User: The target is an ATP-binding cassette domain-containing protein from Pseudomonadota.

Target sequence: MPRDDGVGRRDDAAPEAGATPHAVISARGIESRFGSTVVHVNLDLDVRRGEILGIVGGSGSGKSVLMRTLAGLRAPQAGEVRLLGEPLHGLSRNRAMAIRQRVGVMFQGGALFSSLDVLANVSFPMQKHTALGARAITALARMKLSMVGLSPEAEHRAPQALSGGMVKRVALARAMALDPEVLFLDEPSAGLDPVGAAALDDLILSLAGDLGLTICLISHDLDSLWRVTDRVAFLAEKRIVAVEPMRRLSEHAHPEIKAYFAGPRAQAAKERAWNSR

Starting minibinder: NDITEEEIDELYDSLEEILKKILEKLKNTDDEEIKDELYDKLYDLYWANIKYAYLRSTAFFGEDNNSDEDKELYDELKDEIDELKDEVDEYKN

The predicted pose of the binder on its target:
Amino acid sequence: MPRDDGVGRRDDAAPEAGATPHAVISARGIESRFGSTVVHVNLDLDVRRGEILGIVGGSGSGKSVLMRTLAGLRAPQAGEVRLLGEPLHGLSRNRAMAIRQRVGVMFQGGALFSSLDVLANVSFPMQKHTALGARAITALARMKLSMVGLSPEAEHRAPQALSGGMVKRVALARAMALDPEVLFLDEPSAGLDPVGAAALDDLILSLAGDLGLTICLISHDLDSLWRVTDRVAFLAEKRIVAVEPMRRLSEHAHPEIKAYFAGPRAQAAKERAWNSR
Amino acid sequence: NDITEEEIDELYDSLEEILKKILEKLKNTDDEEIKDELYDKLYDLYWANIKYAYLRSTAFFGEDNNSDEDKELYDELKDEIDELKDEVDEYKN
């Protein structure tokens, strides 16, 4: 257990007083199909309150399909996804609108509106909050931008004038606009140089640790996975075959997990993580 | 029946067009009930944009581009965008 560094986490016995956090997202019996292709079958997964959960797996394992299903963007063909006990799919329009406010998403594409500046892109989802006036919405948007480390000078810039790292930070601020219960990040460090990726990792750690945000992410950046995740869910055999801290996952016996960690990049990232602890 | 880059770009252009229409109508109304309804449409647009971002990333990048998954999402998203445009067009400028 990576968190077994002399600071005890209870074994996998029954929950005890003050022990097990409740799942923010629970997925049970998930089946996902596209045409004749079955992507997932009998898939179970929990995202725990206040954790950073990574999702990894081999090529074609359906990592992004799973994230869309957990985020409420795609209904599964079978099974159920719940957010804090409430179904995420099959809802009336009004109910779906209400529950979607509790989920924040940042996909690799970014998708900032080119006709809006930085401030407007972040405040965009907040406009639904009719109890807040324009001044309050502006102040909240500025606070979210500050939380992601953007200087005030950037707030009136068009998205086309931003570096790739700045675009990601704006998209992250927008994803946090309505103070979601869970934040889904797809390849948050992709395209950043090592310094920028490390800075974004530090931000992700701060959002979970300092603000208590629940985060679920997909990354192929092994250094980020070692640095930021509490647990990692491994997709293989069309389901989740293990959910473990990276240290335990890296020593797991499953053949696909062993192959995932076998390459020189994976070994180098493991060595860096072990040496830093 | 592969999704073309032009078809993906047209989805984005439609999202930007709808955004401009909502903002124009918000500027031109004092009716608080209509404003509230337009803010609901703005939120629907936000979620459509999130689906667009996902589709763009998977259709042309990654391990399995132009998959059946991508085509399903494209059809869904195009229908959502067309419906949203029609709904927004019902409000007066």

All structures and mutation effects here come from computation, not from experiment.

What does Y54F+E63Y do to the binder?

Model: It ranks about level with the starting design, which remains the current lead. Like the tyrosine before it, binder F54 rests against target S64, R68 and F107, so these contacts do not seem to need the hydroxyl. In the binder's loop, E63Y gives up a hydrogen bond to target S59 and only grazes target K63.

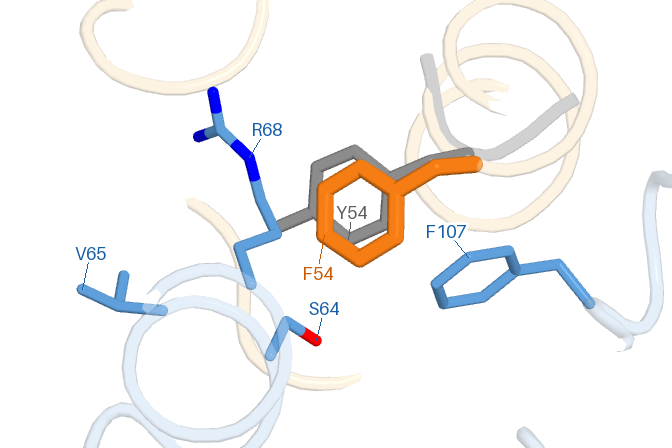
Y54F beside target S64, V65, R68 and F107, with the old side chain in gray, the new one in orange and target residues in blue. The close-ups each come from a single predicted structure, whose polar contacts are dashed; a bond that most other predictions lack is treated as absent in the text.

User: What about Y43R+Y54L?

Model: The ranking is essentially unchanged, and neither mutation is kept. In binder helix 2, Y43 hydrogen-bonds to the backbone of target R100 and Q101. Arginine instead meets target M97 and hydrogen-bonds to H129, perhaps an even trade. Binder L54 loses target S64 but still reaches R68 and F107.

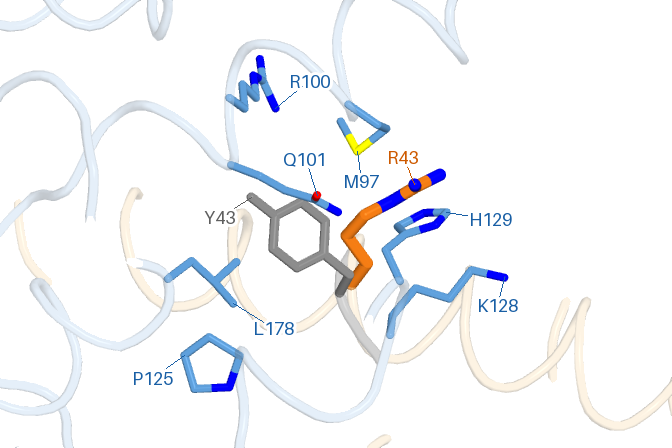
Y43R among target M97, R100, Q101, K128, H129 and L178.

User: How does E16A+N49E fare?

Model: This design is predicted to bind far more weakly and is dropped. E16, in binder helix 1, hydrogen-bonds to target S114 and S115, including the S114 backbone, which alanine's methyl group cannot do. In helix 2, N49E exchanges a hydrogen bond to the backbone of target A111 for a salt bridge with target R174. Both mutations remove bonds to the same target loop, a likely cause, though their shares cannot be separated.

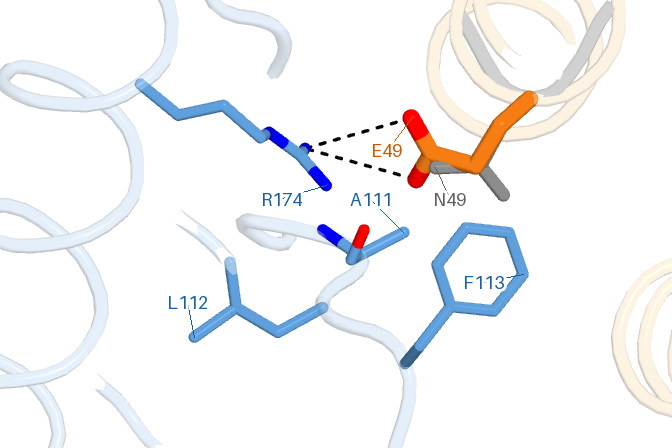
N49E with target A111, L112, F113 and R174.

User: And Y43F+D68E?

Model: It ranks higher and becomes the current lead. Without the hydroxyl, binder F43 loses the backbone hydrogen bonds, but its ring lies among target M97, R100, Q101 and K128, whose long side chains offer nonpolar surface. In helix 3, the longer E68 reaches target F34, which D68 only brushes. Binder D64 also gains a salt bridge and a backbone hydrogen bond with target K63. Either mutation could be responsible for the gain.

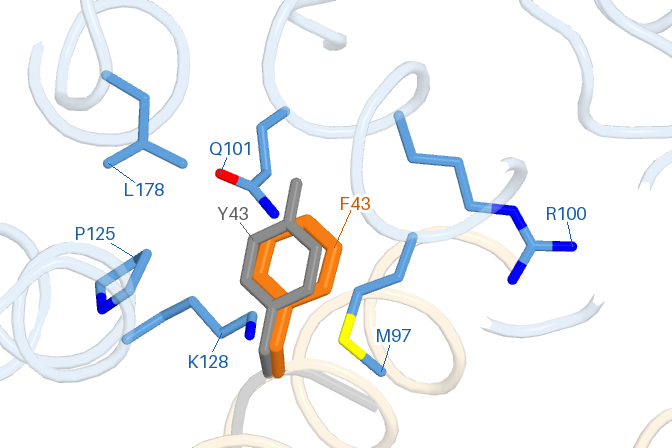
Y43F surrounded by target M97, R100, Q101, P125, K128 and L178.

User: What happens when E63D+N66F is added to that?

Model: Predicted binding stays about the same, so the current lead stands. Both positions lie in the binder's loop. D63 stays against target S59 without the backbone hydrogen bond of E63. N66 hardly reaches target T37, and F66 finds no lasting partner, so the added ring appears to go unused.

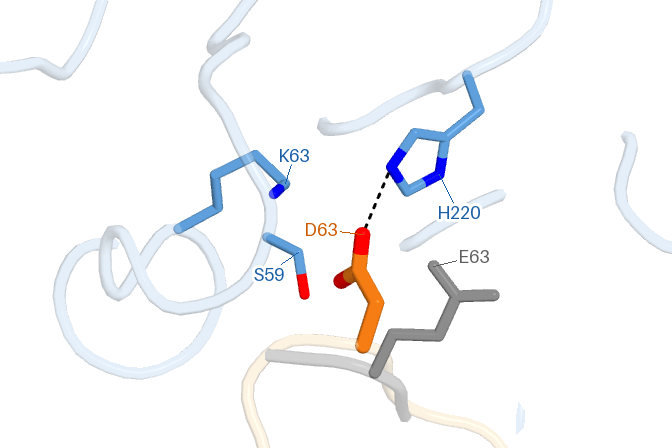
E63D near target S59, K63 and H220.

User: What is the effect of Y46W+W47E?

Model: The design ranks lower and is set aside. In helix 2, W46 keeps the tyrosine's contacts with target F124, P125 and R174. E47, however, loses the tryptophan's packing against target L73 and R100 and forms no salt bridge in return. Binder F43, N49 and K51 also shed contacts. Losing the large ring at 47 is the plausible cause, although W46 may contribute.

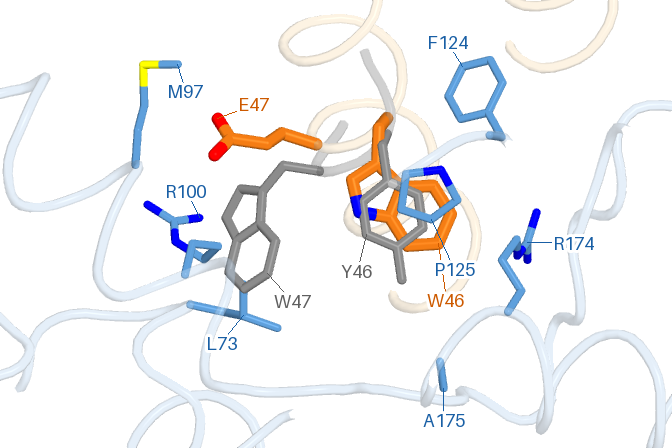
Y46W+W47E with target L73, R100, F124, P125 and R174.

User: How about A53G+E72K?

Model: It is predicted to bind more tightly and takes over as the current lead. Binder position 53, in helix 2, skims target F107, G109 and G110 with either residue. Removing the methyl group may let the helix settle closer, since binder R56 now touches target G109 and binder S57 hydrogen-bonds to its backbone. In helix 3, E72K loses contact with target F34 and a salt bridge to target R74, and two salt bridges elsewhere also disappear. Neither mutation is tested alone.

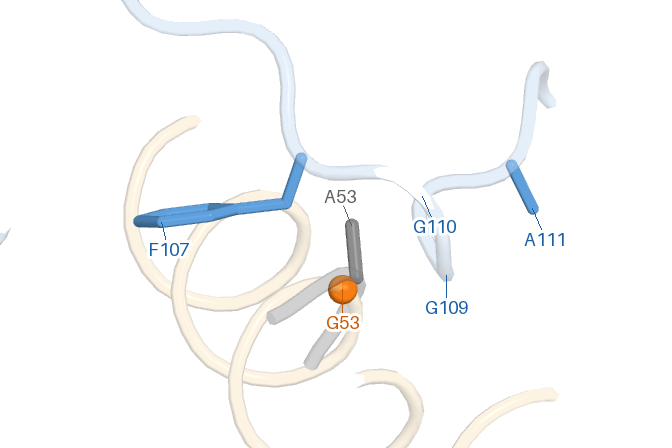
A53G facing target F107, G109, G110 and A111.

User: Where does S57Y+E69S land?

Model: Lower than the current lead, so it is not kept. Binder Y57 hydrogen-bonds to target Q108 in place of the G109 backbone, while binder R56 loses target G109 and binder F61 loses Q108. The bulky ring may hold helix 2 away from this loop. In helix 3, S69 keeps target F34 and adds a hydrogen bond to target R68.

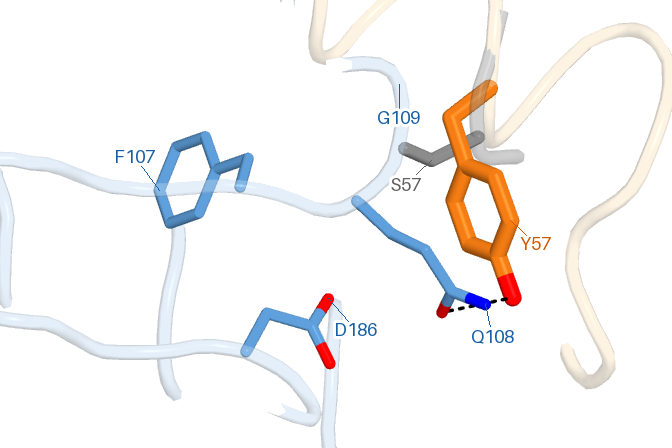
S57Y alongside target F107, Q108, G109 and D186.

User: What do the predictions say about Y12K+E16K?

Model: The pair ranks far lower and is discarded. Binder Y12 lies against target A111 and hydrogen-bonds to the backbone of L112 and S114, while binder E16 bonds to target S114 and S115. Neither lysine keeps those bonds. Lysine cannot accept hydrogen bonds as glutamate does, and it lacks tyrosine's rigid ring, so helix 1 probably loses its polar hold on the loop.

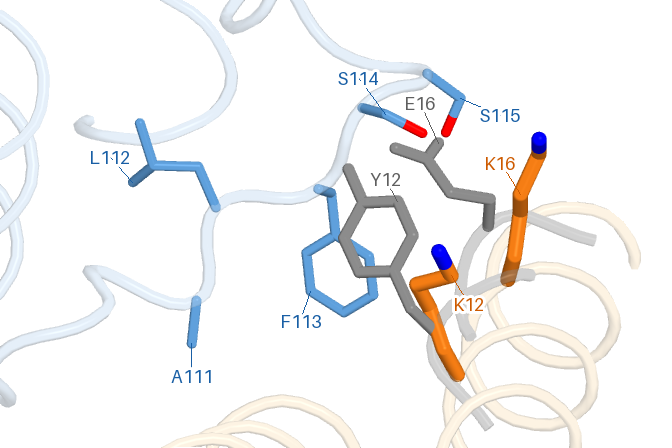
Y12K+E16K next to target A111, L112, F113, S114 and S115.

User: And I50R+Y52F?

Model: Weaker binding is predicted, and the current lead stays. In helix 2, I50 sits against the hydrophobic target residues V105 and F107. Arginine hydrogen-bonds to the backbone of target R100 and V103 but loses F107, and placing a charge on this patch is probably costly. Binder F52 also has a looser contact with target A111 than the tyrosine has.

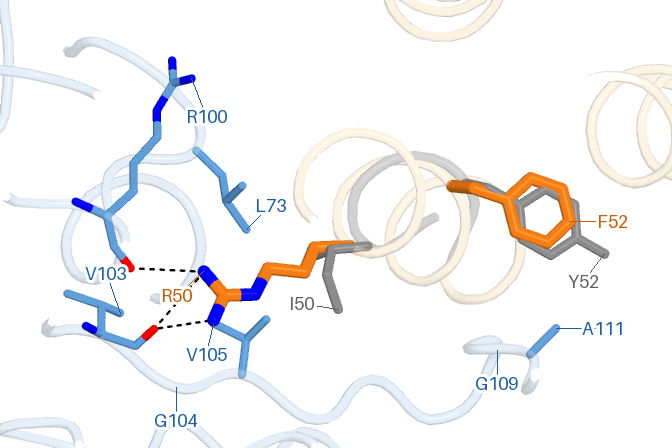
I50R+Y52F with target R100, V103, V105, G109 and A111.

User: What comes of L23A+L73I?

Model: The ranking hardly moves, and the mutations are not carried forward. In helix 1, L23A removes a glancing contact with target L116. In helix 3, I73 sits a little more firmly against target R68 than leucine does. Both positions seem peripheral.

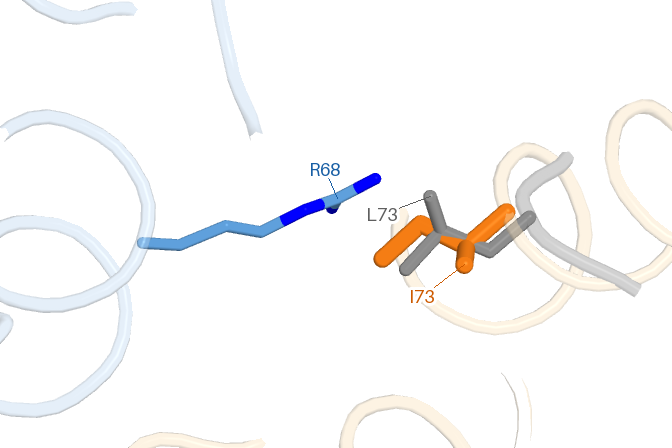
Binder L73I beside target R68.

User: How does G53D+Y54F compare?

Model: It ranks lower, leaving the current lead in place. Binder D53 hydrogen-bonds to the backbone of target G109 and G110, but bonds from binder R56 to target G109 and from binder N49 to target R174 are lost. F54 keeps target R68 and F107, and it also appears in an earlier neutral design. That points tentatively to the aspartate, whose bulk and charge may fit poorly so near the loop.

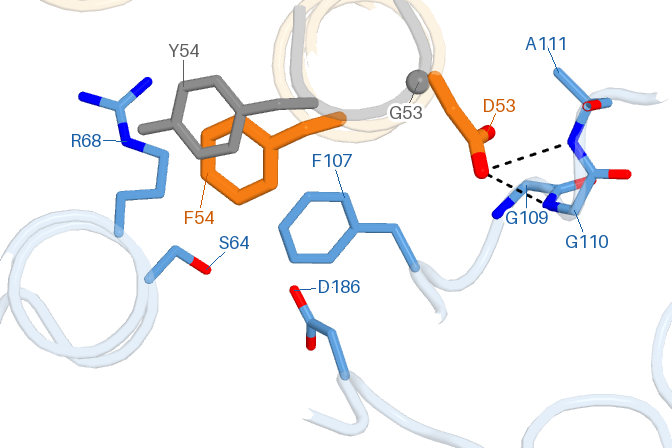
G53D+Y54F with target R68, F107, G109, G110 and A111.

User: What about L19E+F61M?

Model: This design is predicted to bind much more weakly and is rejected. In helix 1, L19 nestles against target F113 and L116. Glutamate leaves L116 and hydrogen-bonds to target S114 and S115, while binder Y12 loses its bonds to that loop. A second carboxylate near binder E16 may disturb the existing network. In helix 2, M61 retains little of the phenylalanine's contact with target Q108 and G109, which may add to the loss.

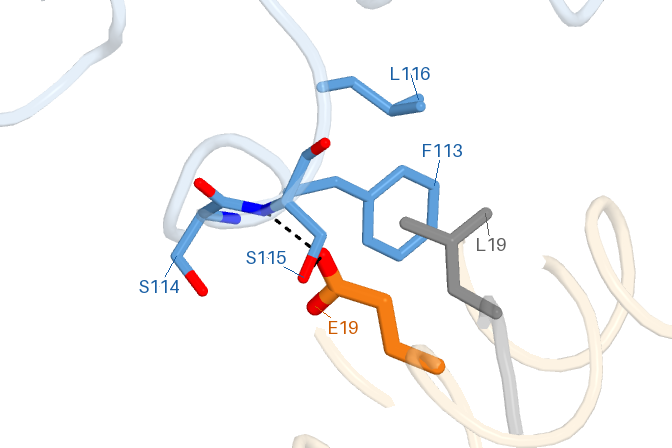
L19E against target F113, S114, S115 and L116.

User: And L19F+Y52F?

Model: It ranks lower and is not adopted. Binder F19 keeps target F113 and L116 and adds F124, while binder F52 again loosens its contact with target A111. The contacts do not clearly explain the result. Both designs containing Y52F rank lower, so that hydroxyl may matter, but the ring at 19 could also fit less well than leucine.

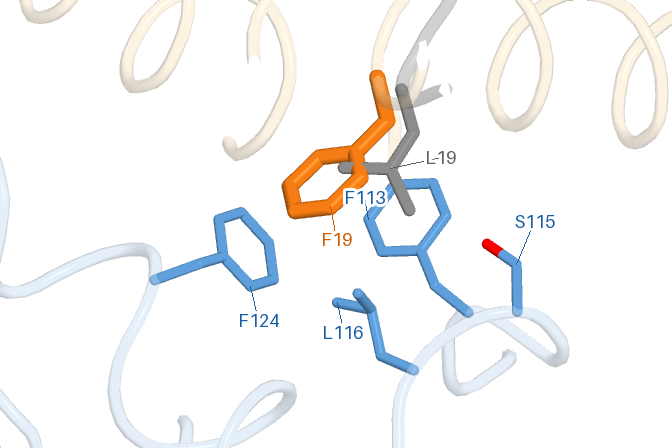
L19F among target F113, S115, L116 and F124.

User: What does Y46L+Y54F do?

Model: It ranks far lower, so the current lead is retained. Binder L46 touches the same target residues as the tyrosine, F124, P125 and R174, and F54 keeps its partners too. Elsewhere, binder N49 and R56 lose their hydrogen bonds to target R174 and G109. Since Y54F seems tolerated in the starting design, Y46L is the likelier cause: leucine may fill this site less well than a flat aromatic ring.

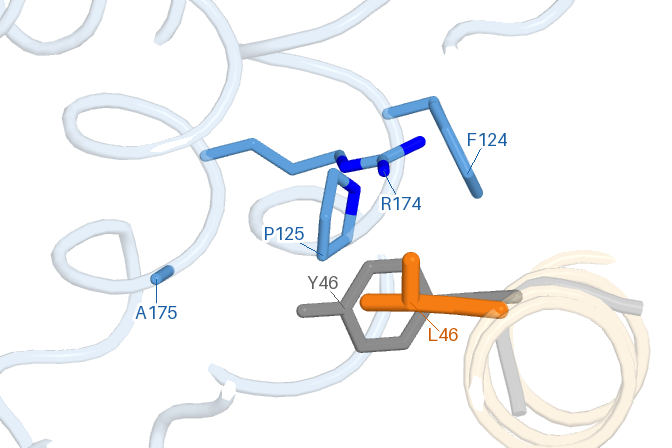
Y46L with target F124, P125, R174 and A175.

User: Which design is best overall?

Model: The one carrying Y43F+A53G+D68E+E72K. It ranks far higher than the start, and its interface is predicted with confidence.

Its sequence: NDITEEEIDELYDSLEEILKKILEKLKNTDDEEIKDELYDKLFDLYWANIKYGYLRSTAFFGEDNNSEEDKKLYDELKDEIDELKDEVDEYKN

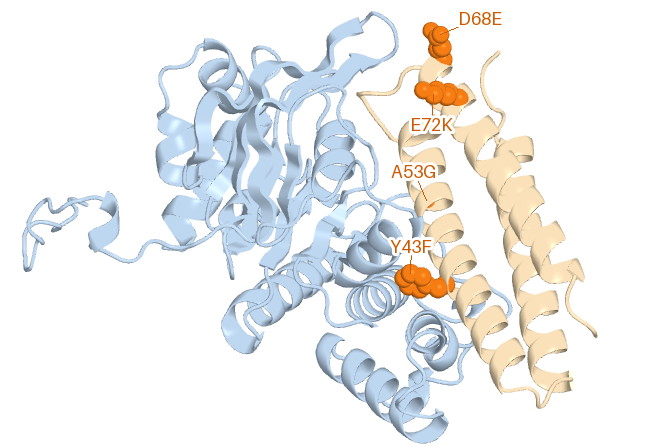
The whole final complex, with the target in pale blue, the binder in pale orange and side chains that differ from the start as orange spheres.

User: What does this target want from a binder?

Model: Because the mutations come in pairs, preferences at single positions are inferences. The predictions favor a firm hold on the target loop from A111 to L116, with binder Y12 and E16 supplying hydrogen bonds and L19 a medium-sized hydrophobic side chain. Binder N49 and Y52 appear to support the same loop.

Along helix 2, they favor aromatic rings at 46 and 47, a nonpolar residue at 50 against target V105 and F107, and small residues at 53 and 57 facing target G109. The best design has phenylalanine at 43, though that position seems more permissive, as do binder 23, 54, 63, 66 and 73.

They disfavor lysines at 12 and 16, charges at 19, 47, 50 and 53, leucine at 46 and bulk at 57. New hydrogen bonds or salt bridges repeatedly accompany lower rankings when existing contacts are displaced, so the predictions favor preserving the close fit and the bonds to the target's loop backbone over adding polar contacts.